# Mutating a nanobody against ribosomal protein bS20

The target is small ribosomal subunit protein bS20 from Candidatus Dojkabacteria: MANTTSAKKAVRVSERRRSVNTRVSNSFKQARKAVTDAISAGDVKTAKSSLPKAYSQIDMAAKKGVIHKNTASRYKSRLSAKVKSAEATA

The binder is a nanobody that starts as: QVQLQESGGGLVQAGGSLRLSCAASGSTSSIDTMGWYRQAPGKEREFVAAIFRAGSPYYADSVKGRFTISRDNAKNTVYLQMNSLKPEDTAVYYCAVRLTFNPDKAYWGQGTQVTVSS

Folding the sequences together gives this model.
Amino acid sequence: MANTTSAKKAVRVSERRRSVNTRVSNSFKQARKAVTDAISAGDVKTAKSSLPKAYSQIDMAAKKGVIHKNTASRYKSRLSAKVKSAEATA
Amino acid sequence: QVQLQESGGGLVQAGGSLRLSCAASGSTSSIDTMGWYRQAPGKEREFVAAIFRAGSPYYADSVKGRFTISRDNAKNTVYLQMNSLKPEDTAVYYCAVRLTFNPDKAYWGQGTQVTVSS
């Protein structure tokens, strides 16, 4: 290995990245769940108001590489469609 | 196909308690979600609480900690225990159910009046 200084830096960077990815992953999952739980309960108003935060967290997860951008697009499209459907029949 | 009968409304002083019941009859085998909404004079109907068949409750923020929802699947009945009532809880309370195969459509009861005096 180059030296112990380079190895210690590499470990510190890897640990920091893992911590950030875990927070980003939890945040987008929680934001999605807030929307889907509200829809399932029949709380359309909360579902609508929770949608912008869910979009923001899904986009952040894609930006940080936690999910693929195609996955992020699919998640946002499906959430929007579910909220629109719930709104139309509420 | 589904008929709902609410009961338990009435007049109560602020800080008091009431328990609402709603019994479902008819084609009840596919009921998934049972819940409560309320409508005060001059306001839109608003969500209060729901409970899923598996027993998980879901509450509006304005009632968390004060109201408890429960259900008896064998009787197709949902209950709303309302504690620490406030004048702003005054409304007609409607029972609603949603079916597994069409969760966007709700069946509604006729409503029961809850009046909280200061």

The site centres on the end of a target helix, Asp37 to Ala41, and the following loop, Gly42 and Asp43. The nanobody's Ala50, Phe52 and Tyr58, in CDR2, gather around target Ala41, while its framework Tyr37 and Phe47 meet the loop. Numbering is sequential along each chain, with no antibody scheme.

Every structure and binding outcome here is predicted rather than measured. Each variant is built on, and compared with, the working design, the best so far.

## F52L and D104G

Problem: Do F52L and D104G impair predicted binding?

Solution: No, they improve it. Leu52, smaller than phenylalanine, keeps target Ala41 and trades Ser40 for Asp37. Gly104 gives up the aspartate's hydrogen bonds to target Ser85 and Thr89. Elsewhere, binder Asp61 gains a salt bridge to target Lys45, while binder Tyr58 loses its hydrogen bond to target Asp43 but reaches Thr46. Neither mutation can be credited separately, and both enter the working design.

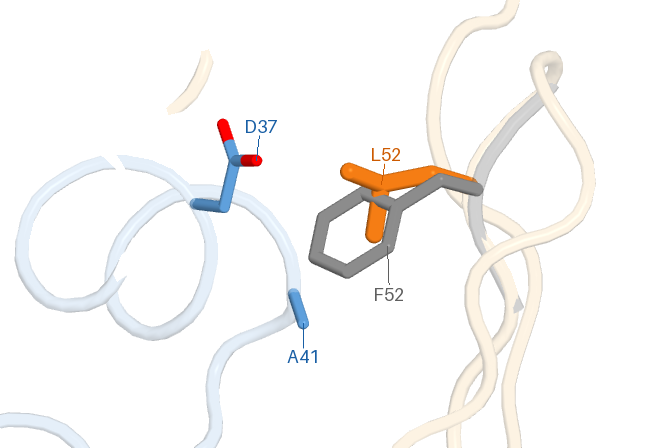
F52L beside target Asp37 and Ala41, with the old side chain gray, the new one orange and target residues blue. Here and below, any dashes link polar atoms that lie close in one sampled model; the text counts only contacts that most of the models share.

## D32T, T33I and Y58F

Problem: Is predicted binding diminished with D32T, T33I and Y58F?

Solution: Yes, greatly; no reliable complex emerges. Binder Asp32 only grazed target Ser40, but Thr33 hydrogen-bonded to that residue's backbone, which isoleucine's side chain cannot do. That is a plausible cause, though Tyr58 loses its hydroxyl too.

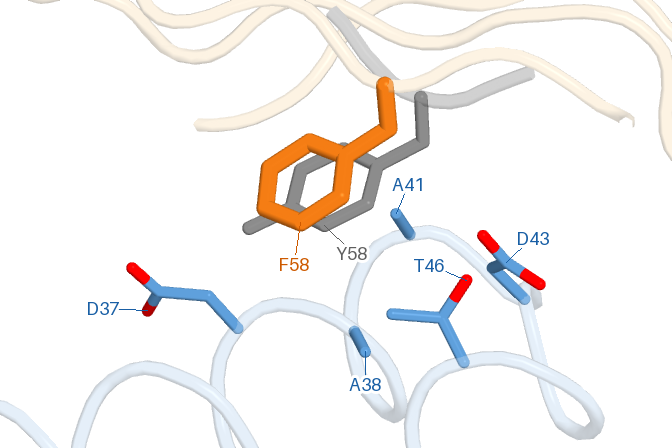
Y58F with target Asp37, Ala38, Ala41, Asp43 and Thr46.

## D32L and L52F

Problem: Classify D32L with L52F as raising, lowering or preserving predicted affinity.

Solution: Lowering, sharply, with no dependable pose. Leu32 puts a hydrophobic group near target Ser40, and Phe52 restores bulk beside target Asp37 and Ala41. The starting design accommodated Phe52, so the ring alone is an incomplete explanation.

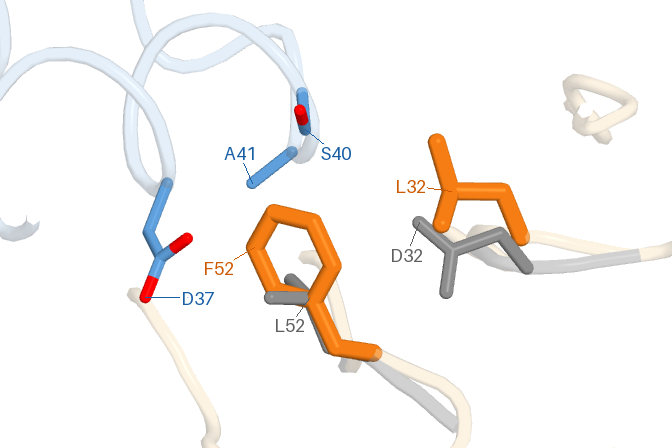
L52F and D32L, laid onto the earlier pose, with target Asp37, Ser40 and Ala41.

## Y58D

Problem: How is predicted binding affected by Y58D?

Solution: Very negatively; the placement becomes uncertain. The binder's tyrosine covered target Asp37, Ala38, Ala41, Asp43 and Thr46. Aspartate probably covers too little and is repelled by the two target carboxylates.

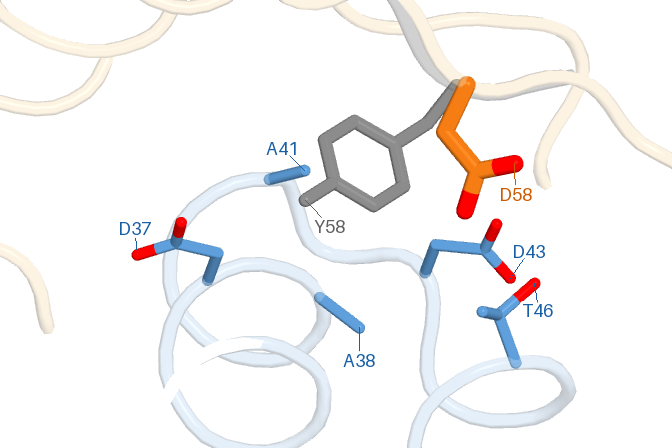
Y58D, laid onto the earlier pose, with target Asp37, Ala41 and Asp43.

## Y58N

Problem: Determine whether predicted binding rises after Y58N.

Solution: No, it falls steeply, again without a credible complex. Asparagine is uncharged, so repulsion cannot be the whole story at binder position 58. Losing the broad ring is the likely common cause.

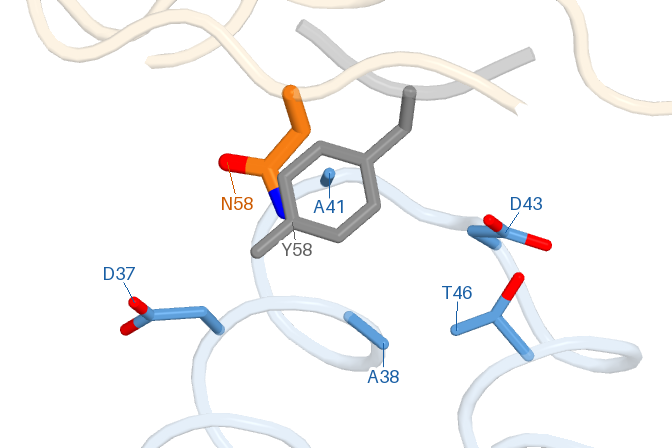
Y58N with target Asp37, Ala38, Ala41 and Asp43.

## T33I, L52Y and Y58E

Problem: Do T33I, L52Y and Y58E impair predicted binding?

Solution: Yes, severely, leaving no trustworthy pose. Ile33 lacks the hydroxyl for target Ser40, Tyr52 adds bulk by target Ala41, and Glu58 swaps the ring for a negative charge near target Asp37 and Asp43. Any could contribute.

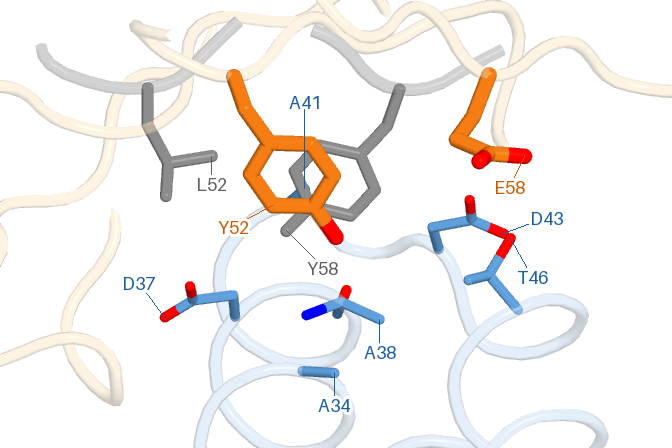
Y58E and L52Y with target Asp37, Ala41 and Asp43.

## T33S

Problem: Is predicted binding diminished in the T33S variant?

Solution: No, it is enhanced. Ser33 keeps the hydrogen bond to the target's Ser40 backbone but sheds threonine's packing against Ser40 and Ala41. Dropping a methyl group may ease the fit, although the contacts alone do not explain the gain. T33S joins the working design.

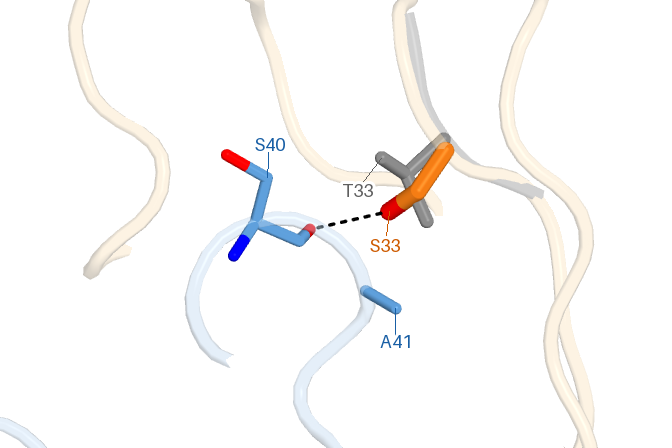
T33S with target Ser40 and Ala41.

## Y58F and R98K

Problem: Classify Y58F with R98K by its effect on predicted affinity.

Solution: Neutral. Phe58 covers the same target residues as tyrosine, suggesting that the hydroxyl is dispensable. In CDR3, Arg98 rested against target Gly42, whereas Lys98, also long and positive, only brushes Ile39, Ser40 and Gly42. Neither mutation is kept.

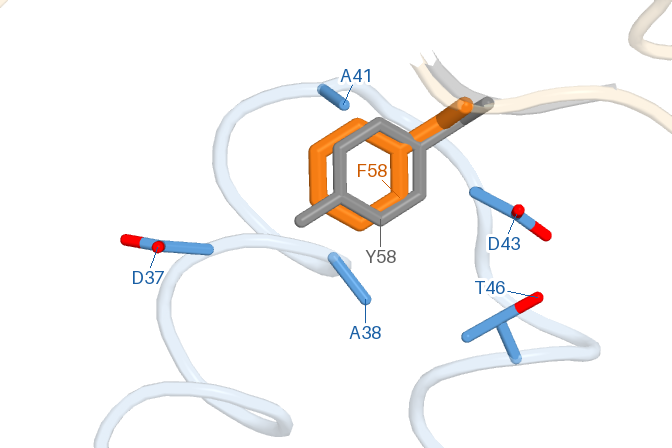
Y58F with target Asp37, Ala38, Ala41 and Asp43.

## A54G and F101S

Problem: How do A54G and F101S affect predicted binding?

Solution: Hardly at all. Neither binder position makes lasting contact, before or after. Binder Asp32 gains a hydrogen bond to target Ser40 without evident benefit, and the working design stands.

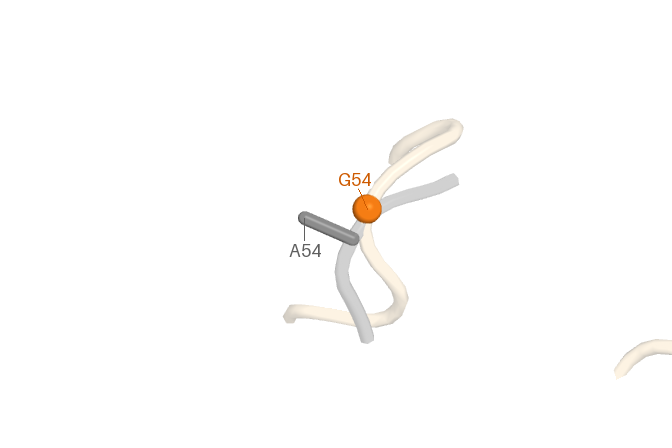
A54G, with no target residue close enough to draw.

## R98N

Problem: Determine whether predicted binding rises after R98N.

Solution: No, it drops drastically, and the complex cannot be placed with confidence. Binder Arg98 lay against target Gly42, just past the helix end, where backbone carbonyls tend to favor positive charge. Asparagine may lack the necessary reach, charge or both.

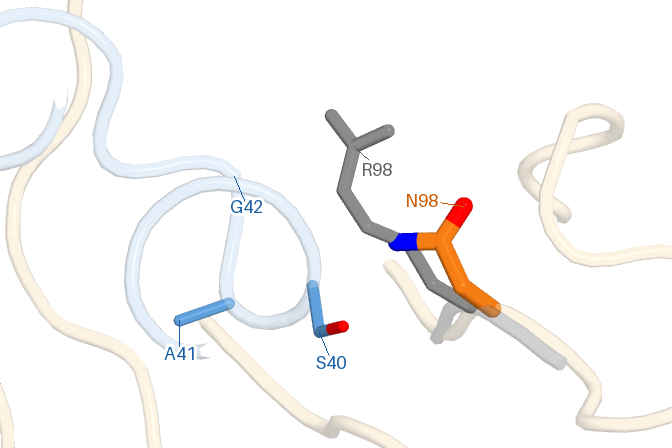
R98N, laid onto the earlier pose, with target Ser40, Ala41 and Gly42.

## L52Q and P103E

Problem: Do L52Q and P103E impair predicted binding?

Solution: Yes, badly; no convincing pose remains. Binder Leu52 now lies against target Asp37, Ser40 and Ala41, and Pro103 against Ser40. Both replacements are polar and probably costly to bury, but their effects cannot be separated.

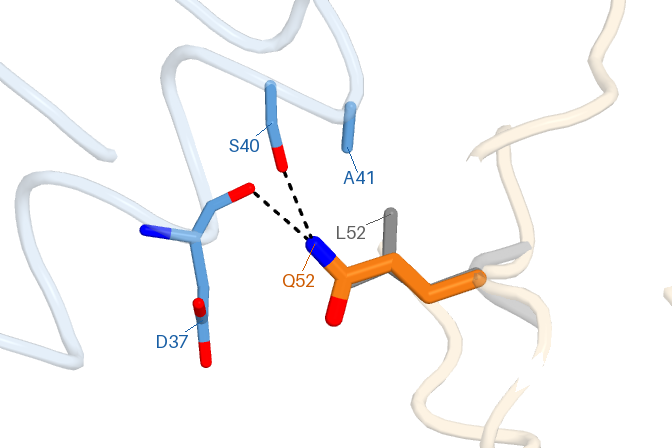
L52Q with target Asp37, Ser40 and Ala41.

## P103V

Problem: Is predicted binding diminished in the P103V variant?

Solution: No, it is about the same. Valine, similarly compact and nonpolar, takes over proline's contact with target Ser40, so the proline ring seems unnecessary. The working design keeps Pro103.

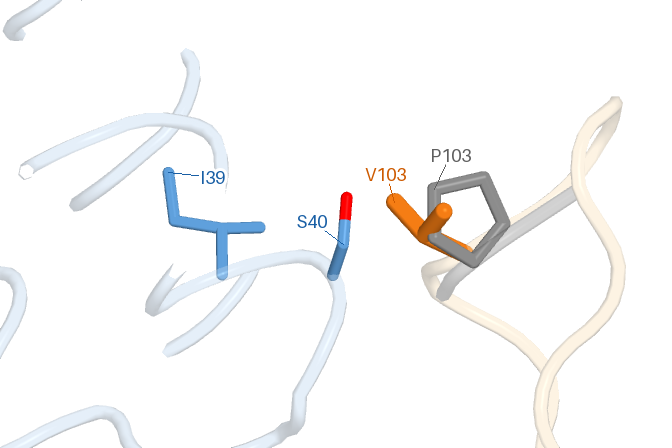
P103V with target Ile39 and Ser40.

## S33K, L52D and P103M

Problem: Classify the S33K, L52D and P103M variant by its effect on predicted affinity.

Solution: Strongly affinity-reducing, with no reliable placement. Lys33 replaces the small hydrogen-bond partner of target Ser40, Asp52 brings like charge toward target Asp37, and Met103 lengthens another neighbor of Ser40. Crowding and repulsion are both plausible.

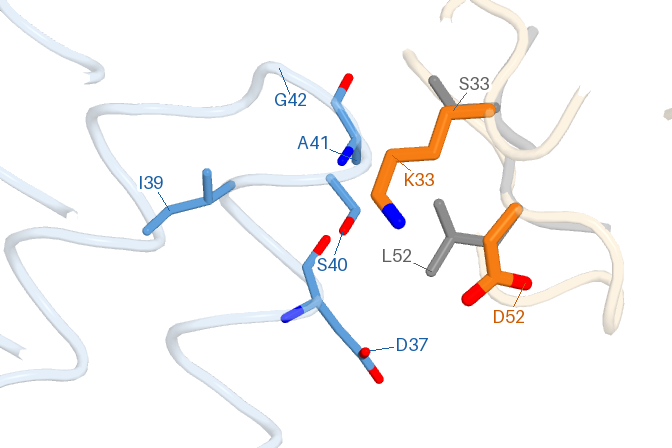
S33K and L52D, laid onto the earlier pose, with target Asp37, Ser40 and Ala41.

## A50F and R98S

Problem: How is predicted binding affected by A50F and R98S?

Solution: Very negatively; the pose is no longer dependable. Binder Ala50 touched target Ala41, where phenylalanine may not fit. Ser98, like asparagine, lacks arginine's length and charge beside target Gly42. Either might suffice.

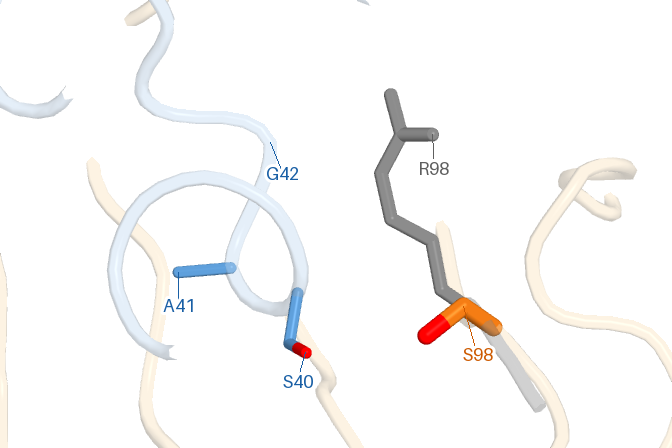
R98S, laid onto the earlier pose, with target Ser40, Ala41 and Gly42.

## F101S

Problem: Determine whether predicted binding rises after F101S alone.

Solution: No, it stays flat. Neither side chain holds a steady contact with the target, which fits the earlier result alongside A54G. The mutation is not kept.

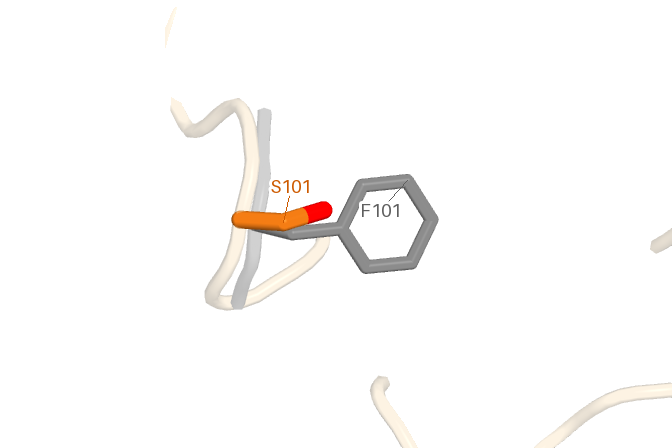
F101S, with no target residue near enough to show.

## Y58N, R98H and P103S

Problem: Do Y58N, R98H and P103S impair predicted binding?

Solution: Yes, heavily, and no credible complex forms. Y58N alone was already very damaging in an earlier working design. His98 also shortens the reach toward target Gly42, and Ser103 offers target Ser40 less surface, but their shares are unknown.

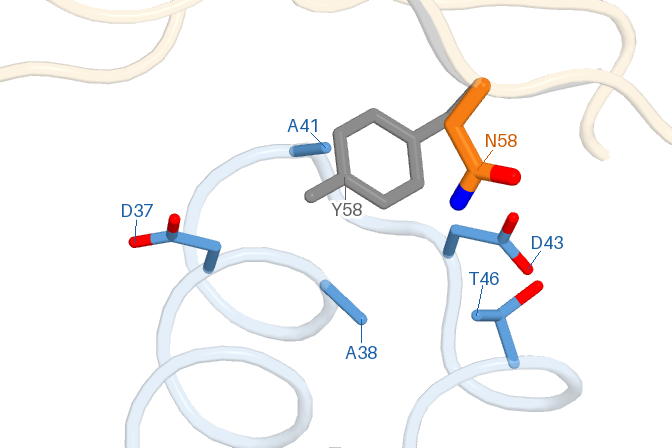
Y58N, laid onto the earlier pose, with target Asp37, Ala41 and Asp43.

## L52M and P103S

Problem: Is predicted binding diminished with L52M and P103S?

Solution: Yes, though a pose survives. Met52 keeps target Ser40 and Ala41 but loses Asp37, while Ser103 slips out of contact with Ser40. Thinner packing at either position could explain the decline.

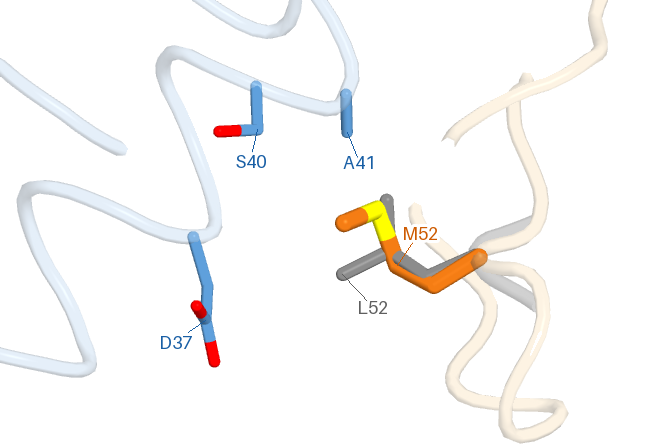
L52M with target Asp37, Ser40 and Ala41.

## D32E, Y58F and P103V

Problem: Classify the D32E, Y58F and P103V variant by its effect on predicted affinity.

Solution: Affinity-enhancing. Phe58 adds target Thr46 to the ring's contacts, Val103 still meets target Ser40, and Glu32, like aspartate, only skims it. P103V alone and Y58F with R98K were neutral, and D32E is untested alone, so the gain belongs to the combination. All three are kept.

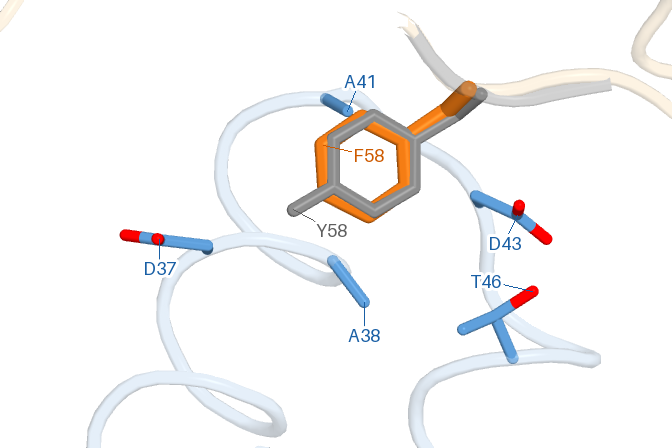
Y58F with target Asp37, Ala38, Ala41, Asp43 and Thr46.

## What the target wants

The best design carries D32E, T33S, F52L, Y58F, P103V and D104G. Its modelled interface is confident, and its predicted binding is far better than at the start.

Its sequence is: QVQLQESGGGLVQAGGSLRLSCAASGSTSSIESMGWYRQAPGKEREFVAAILRAGSPFYADSVKGRFTISRDNAKNTVYLQMNSLKPEDTAVYYCAVRLTFNVGKAYWGQGTQVTVSS

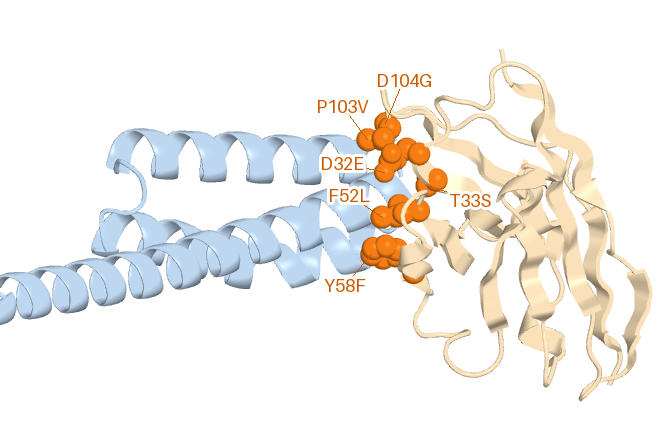
The final complex, target pale blue and binder pale orange, with mutated side chains as orange spheres.

The predictions favor a nonpolar cradle around target Ala41, made of binder Ala50, Leu52 and an aromatic ring at 58. The target's exposed backbone takes hydrogen bonds from a small hydroxyl residue, binder Ser33, at Ser40, and from binder Tyr37 at Gly42. Binder position 98 suits a long, positive side chain, and 103 a compact, nonpolar one. Framework Phe47 covers the target loop and Asp61 pairs with target Lys45, though neither was varied.

The clearest things to avoid are short polar residues at binder position 58 and asparagine at 98. Bulk at 33 or 50, polar residues at 52 or 103, and loss of the acid at 32 are also disfavored, but only on evidence from combined mutations.